Side-chain recognition between a minibinder and acylphosphatase

The target is acylphosphatase, with the sequence: MYMRKRAHVLISGRVQGVWFRVNTKDRAQQLGVKGWVRNTPDGKVEALFEGEEEGVKQMIEWCREGPPLAKVSEVKVKWEEPENDFKGFSIRY

The starting design is a minibinder of 63 residues: SLDDAVRLARESMGNGLRIMRNPKSSEAAKAIAARMYRLFARKEAIYAPLNRPEHGLPPNADQ

A model of the two together, with the target as the first chain:
Amino acid sequence: MYMRKRAHVLISGRVQGVWFRVNTKDRAQQLGVKGWVRNTPDGKVEALFEGEEEGVKQMIEWCREGPPLAKVSEVKVKWEEPENDFKGFSIRY
Amino acid sequence: SLDDAVRLARESMGNGLRIMRNPKSSEAAKAIAARMYRLFARKEAIYAPLNRPEHGLPPNADQ
């Protein structure tokens, strides 16, 4: 039985201006994970991942590495109750 | 939306130029940046004309 999970993620480090959002969207689409990603005004990347548990866990683990030019220093994860209200994965501004 | 796609393309091109022009960037970083710049330049060239209002706000309307 597949378990749906929702994770609110905040990524710190040298993470803006390195195509983090683009790479997050591509990976989420590959894993069937829905939600969104955005740059925050204080220089972080914020994301919401919702989908099957394994896919969400893989997204979180990928965020700890990030794209080739990123230097991730911290990934904070808050698990939330799934609402299943996303149709895809989007970049927010 | 198409407006969001144009914004992303222009932002991605800018980040690419910044990295290519930084003397501290490695050759690998410059190669990645050049590829990303070319990709998003193609996207911008396709999307921006489609996104413009017919009765025209000037180009800065998408700022």

The site on the target combines exposed nonpolar side chains with a few polar groups. Loops supply G17, W19, P68, L69 and Y93, helical structure supplies R21, V22 and D26, and strands supply N39 and I91.

The binder meets this surface with two helices. On helix 1, D4 and R7 rest against target Y93, L8 lies against target V22 and I91, and E11 forms a salt bridge with target R21. Further along, N15 contacts target G17 and W19, R18 donates a hydrogen bond to the backbone of target G17, and I19 leans on target W19. Helix 2 sets I32 against target P68 and L69, M36 against target W19, and F40 against target V22.

Each mutant is made from the best design so far, called the parent, and compared with it. All structures and binding effects here are computed estimates that await confirmation by experiment.

1. The binder with R18S/F40M is predicted to underperform the parent by a wide margin. In the parent, R18 reaches the backbone of target G17 and F40 covers target V22, whereas the mutant cannot be placed on the target with confidence. Serine is probably too short to keep the hydrogen bond, and flexible methionine lacks the flat face of a phenyl ring. Either loss could be responsible, and the starting design remains the parent.

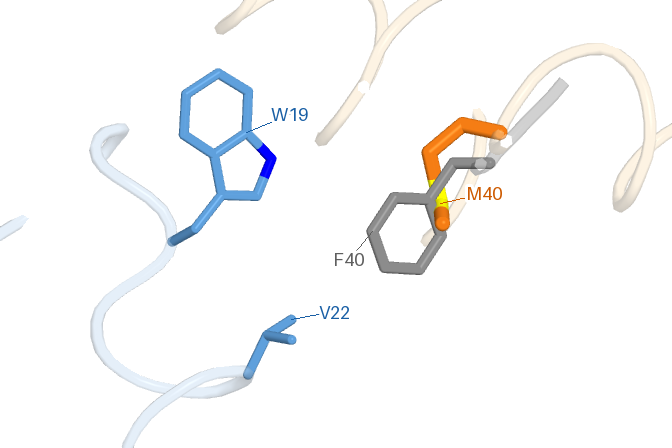
F40M beside target W19 and V22, with the mutant laid onto the parent's pose and the old side chain in gray, the new one in orange and target residues in blue. The close-ups each come from a single predicted structure, whose polar contacts are dashed; a bond that most other predictions lack is treated as absent in the text.

2. R7H/L39K is expected to improve binding. Histidine keeps the contact that binder R7 makes with target Y93. On helix 2, where L39 has no lasting partner, K39 forms a salt bridge with target D26. Pairing a long, cationic side chain with this carboxylate is a plausible source of the gain, although the histidine ring may also suit the tyrosine. Both swaps are carried forward.

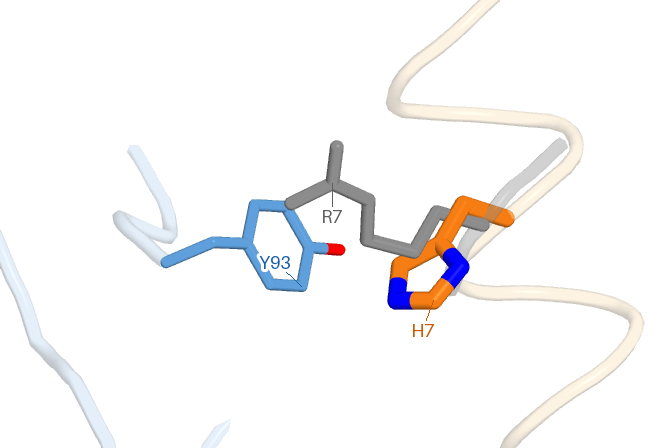
R7H on the binder, shown with target Y93.

3. Introduced into the binder, L8G/K39T gives a predicted affinity that is severely compromised. Binder L8 fits against target V22 and I91, but glycine has no side chain to offer them and only grazes target Y93. T39 gives up the salt bridge to target D26. Lost nonpolar burial, the missing ion pair and glycine's tendency to loosen a helix may all contribute. Neither swap is kept.

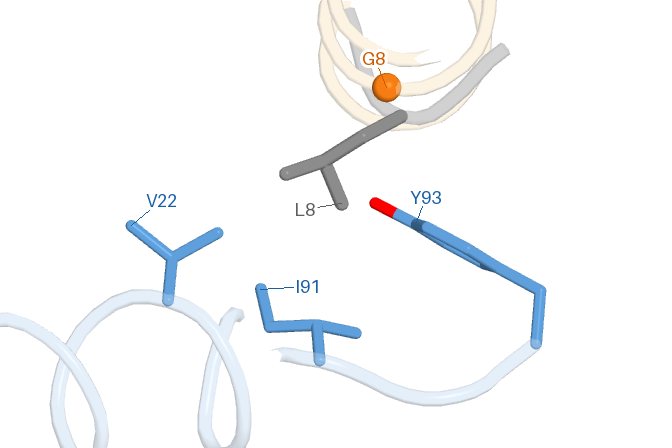
L8G on the binder, shown with target V22, I91 and Y93.

4. The binder with I32L/F40M is predicted to fall far short of the parent. The parent holds I32 against target P68 and L69 and F40 against target V22, while no reliable complex emerges for the mutant. Both swaps preserve nonpolar character, which suggests that shape matters at one or both positions. F40M has now appeared in two poor mutants, but never alone. The parent stands.

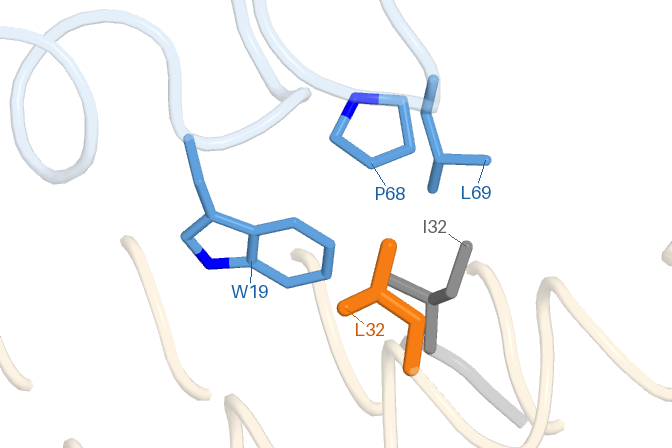
I32L on the binder, shown with target W19, P68 and L69.

5. A28R/N51Q is expected to strengthen binding. Binder A28 has no persistent contact, whereas the longer R28 brushes target P68, and the neighboring binder residue A29 now settles against target L69. Position 51 has no steady partner with either amide. Helix 2 may sit more snugly on this target loop, though the effects of the two swaps cannot be separated. Both enter the parent.

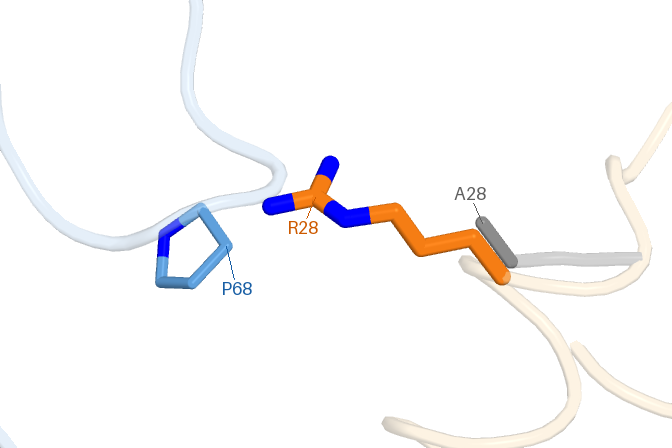
A28R on the binder, shown with target P68.

6. With R28S/A29E, the computed affinity is compromised. S28 loses the light touch on target P68, while E29 still contacts target L69, as binder I19 now does too. The contacts thus offer only a partial explanation. One possible cost is that glutamate brings a charge, which prefers to stay hydrated, next to a leucine that cannot compensate it. The parent keeps R28 and A29.

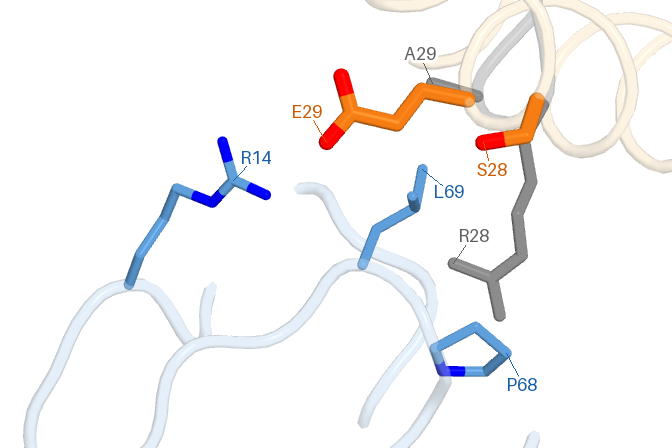
R28S/A29E on the binder, shown with target R14, P68 and L69.

7. The binder with R28I/A33Y is predicted to bind much more weakly than the parent. Before the swaps, R28 skims target P68 and A33 skims target W19; afterward, the binder's position is uncertain. An alanine already within reach of the tryptophan may leave too little room for a tyrosine ring, although the loss of arginine could also count. Both swaps are dropped.

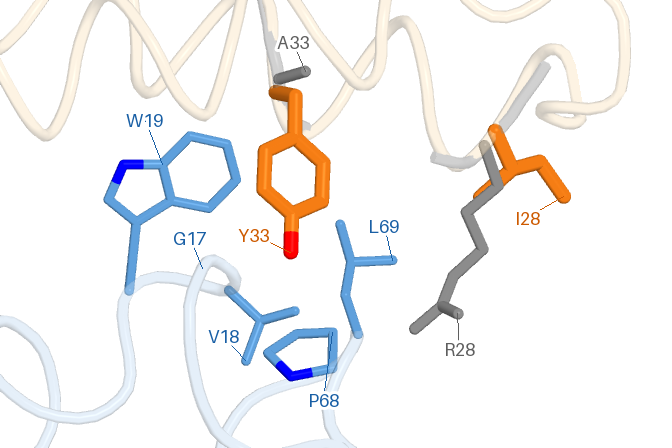
R28I/A33Y laid onto the parent's pose, with target G17, V18, W19, P68 and L69.

8. P58G is expected to leave binding about as it is. Position 58 lies in a binder loop and makes no sustained contact with the target as either residue. Exchanging proline for glycine greatly increases backbone freedom, but the interface appears indifferent to that here. The parent retains P58.

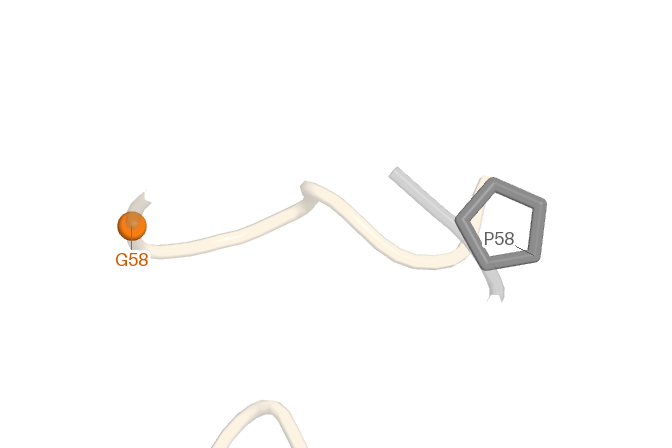
P58G, with the parent laid onto the mutant's pose and no target residue close enough to draw.

9. Introduced together, L8Y/F40R give a modelled affinity that is sharply reduced. Binder L8 and F40 converge on target V22 from separate helices, with L8 also meeting target I91, and the mutant has no dependable bound arrangement. Tyrosine adds bulk and a hydroxyl, and arginine adds a charge, either of which could be a poor fit for this nonpolar patch. The parent is unchanged.

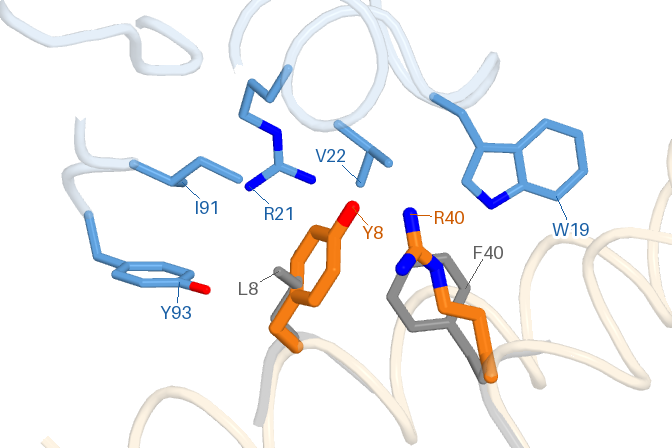
L8Y/F40R laid onto the parent's pose, with target W19, R21, V22, I91 and Y93.

10. The binder with N15D is predicted to outbind the parent. On helix 1, aspartate lies against target G17 and W19 just as asparagine does, so the contacts do not explain the gain. Because the two side chains are nearly the same shape, the new negative charge or the altered hydrogen bonding is the likely cause. This swap is made alone and earns the credit, and D15 is carried forward.

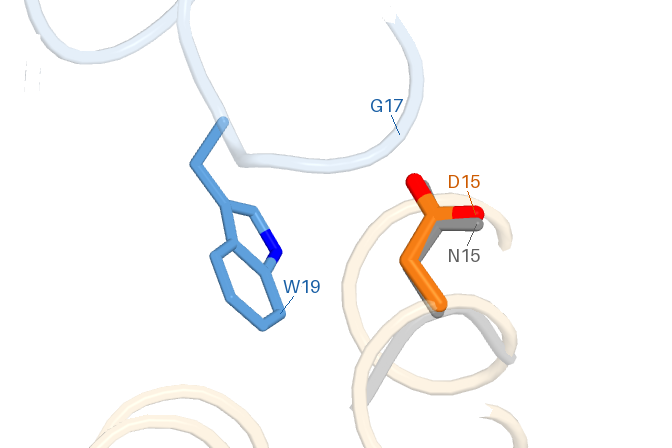
N15D on the binder, shown with target G17 and W19.

11. A29F/I32N is expected to weaken binding greatly. Binder A29 and I32 both contact target L69 in the parent, and the mutant yields no trustworthy complex. Phenylalanine may crowd a space that suits a methyl group, while asparagine presents a polar amide to a hydrocarbon surface. Either could unseat this end of helix 2, and neither is kept.

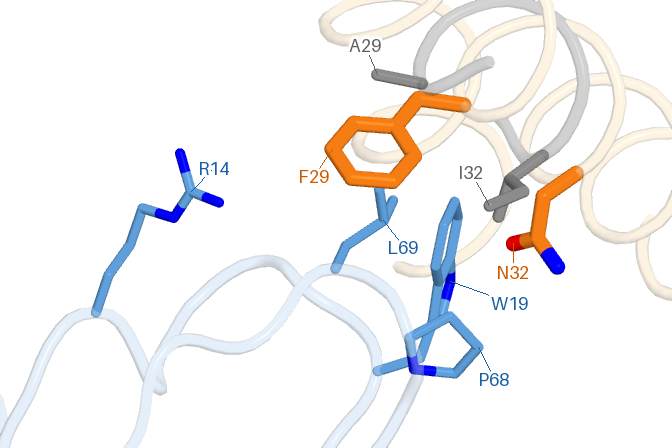
A29F/I32N on the binder, shown with target R14, W19, P68 and L69.

12. Introduced into helix 1, D4Y/G16Y gives a predicted affinity that is badly compromised. In the parent, D4 rests on target Y93 and G16 just reaches target W19, but the mutant's placement is unresolved. A glycine facing a partner can make room for that partner's side chain, so a ring at position 16 may collide with the tryptophan. A cost from Y4 cannot be excluded. The parent stays as it is.

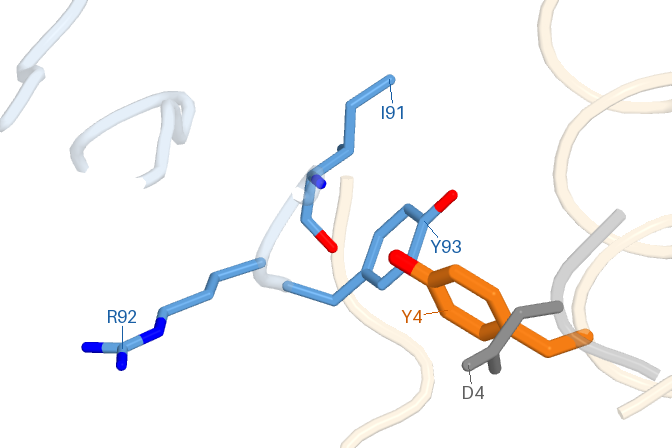
D4Y laid onto the parent's pose, with target I91, R92 and Y93.

13. The binder with H7M/K39Y is predicted to underperform the parent. M7 preserves the contact with target Y93. Binder K39 by now touches target D26 only lightly, and Y39 has no regular partner at all. A new contact between binder F40 and target W19 does not make up the difference. The cost may lie in losing a residual charge attraction or in losing the histidine ring, and H7 and K39 both stay.

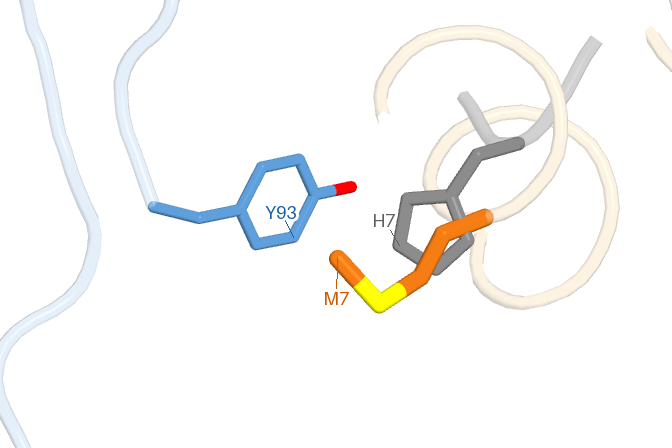
H7M on the binder, shown with target Y93.

14. K24N/N60S is expected to leave binding essentially unchanged. Both positions lie in binder loops, and neither engages the target steadily before or after. Trading one polar side chain for another at such sites appears to matter little, and the swaps are not adopted.

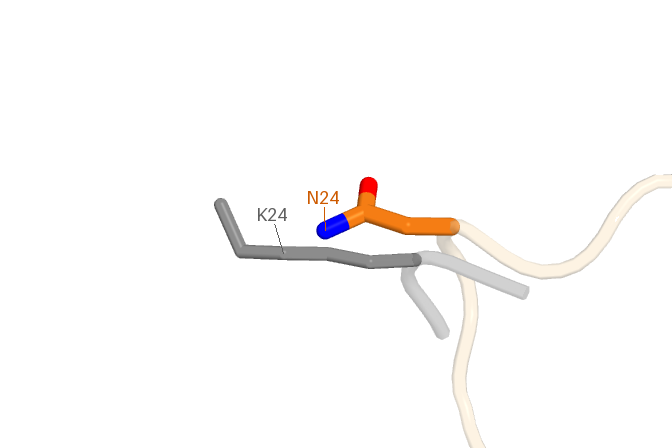
K24N on the binder, with no target residue close enough to draw.

15. Introduced into helix 2, I32V/F40Y gives a computed affinity that is reduced. The partners stay the same, with V32 on target L69 and Y40 on target V22, so the explanation is probably finer than the contacts reveal. Valine offers one carbon fewer to bury, and tyrosine brings a hydroxyl toward a nonpolar surface. The parent keeps I32 and F40.

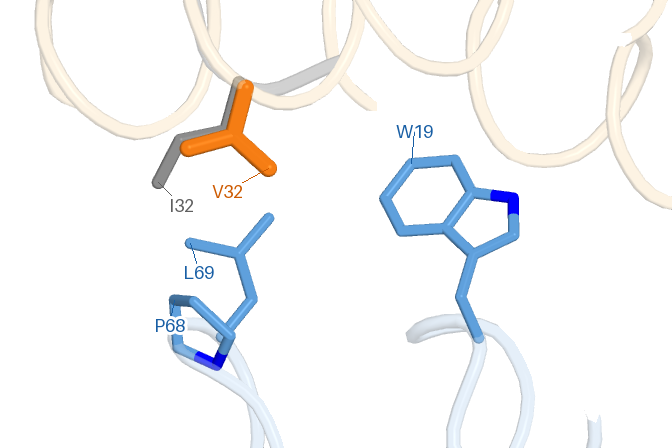
I32V on the binder, shown with target W19, P68 and L69.

16. The binder with D4V/G16F is predicted to trail far behind the parent. The parent's contacts, D4 with target Y93 and a faint one of G16 with target W19, give way to a complex too uncertain to interpret. As in mutant 12, an aromatic ring replaces the glycine, which again suggests crowding at the tryptophan. Both mutants also alter position 4, however, so they do not settle the cause. The pair is discarded.

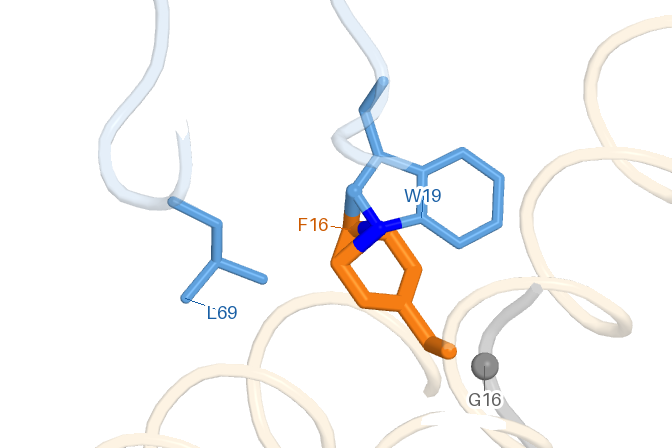
G16F on the binder, shown with target W19 and L69.

17. D15A is expected to weaken binding. Alanine still meets target W19 but loses the contact that aspartate makes with target G17. Since alanine generally favors helices, the cost probably arises at the interface. Read together with N15D, this single swap suggests that both the reach and the carboxylate of aspartate are useful here. D15 is retained.

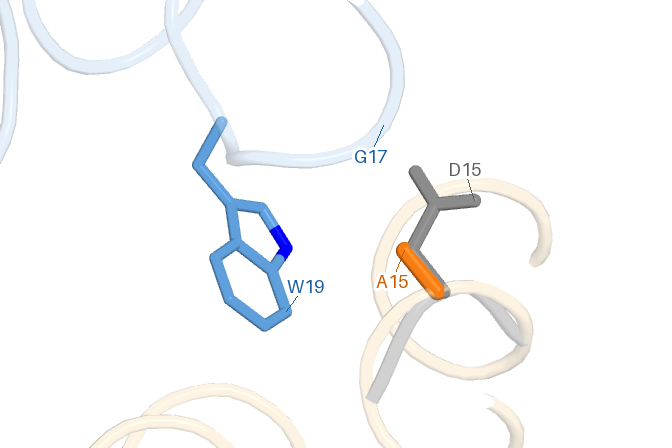
D15A on the binder, shown with target G17 and W19.

18. Introduced into the binder, D4V/P58G gives a predicted affinity that is improved. V4 takes over the contact with target Y93, binder E11 gains a hydrogen bond to the same tyrosine, and G58 has no steady partner. P58G alone is neutral in an earlier parent, so D4V is the likelier cause, perhaps because a nonpolar side chain suits the ring better than a carboxylate does. This also points to G16F as the liability in mutant 16. Both swaps are kept.

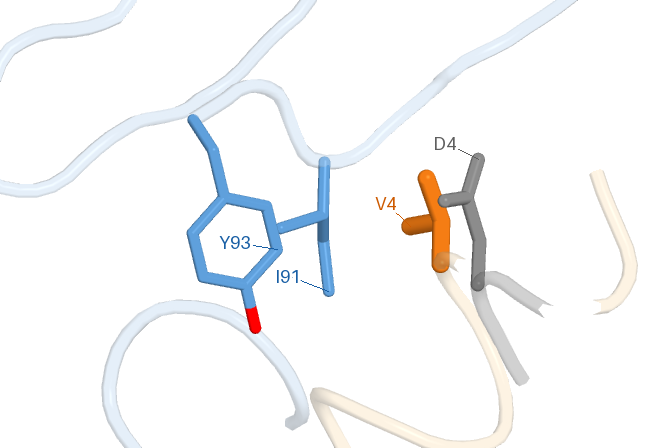
D4V on the binder, shown with target I91 and Y93.

The best design overall carries D4V/R7H/N15D/A28R/L39K/N51Q/P58G. It is predicted to bind far better than the starting design, and its interface is modelled with confidence. Its sequence is: SLDVAVHLARESMGDGLRIMRNPKSSERAKAIAARMYRKFARKEAIYAPLQRPEHGLGPNADQ

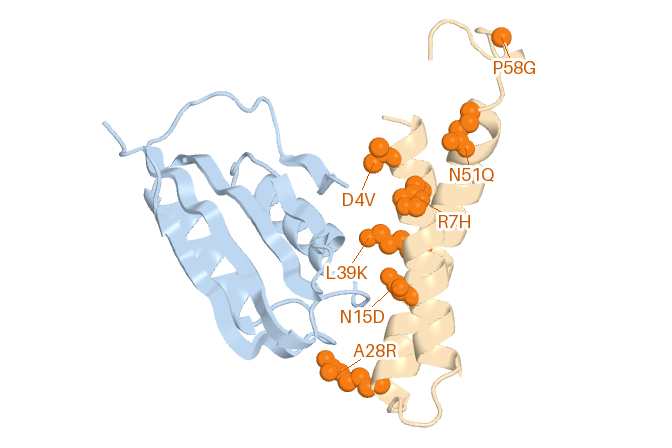
The final complex, with the target in pale blue, the binder in pale orange and the side chains that differ from the start as orange spheres.

The predictions favor a binder that fits closely around target W19 and covers the nonpolar patches nearby. Binder I19 and M36 lie against the tryptophan, and S12 makes a backbone hydrogen bond with it, although none of these is varied. Target V22 and I91 are best served by leucine at binder position 8, with phenylalanine at 40 joining it on the valine. The target loop bearing P68 and L69 favors isoleucine at 32 and a small alanine at 29, with arginine at 28 on the rim. Target Y93 is matched by a compact nonpolar valine at 4 and a histidine at 7.

Among polar residues, aspartate at binder position 15 has the clearest support. Binder E11 pairs with target R21 and hydrogen bonds to target Y93, while binder R18 holds the backbone of target G17. Lysine at 39 belongs to a favorable pair of swaps, but its salt bridge to target D26 does not persist in the final interface.

The predictions argue against aromatic bulk at the small binder positions 16, 29 and 33, against removing or enlarging the side chain at 8, and against polar or charged groups at 29, 32 and 40. Even conservative replacements at 32 and 40 fare poorly together. These cautions rest on paired swaps, so they are firmer for the combinations than for any one residue. The loop swaps at 24, 58 and 60 appear to matter little, and the predicted preferences center on the two helical faces that meet the target.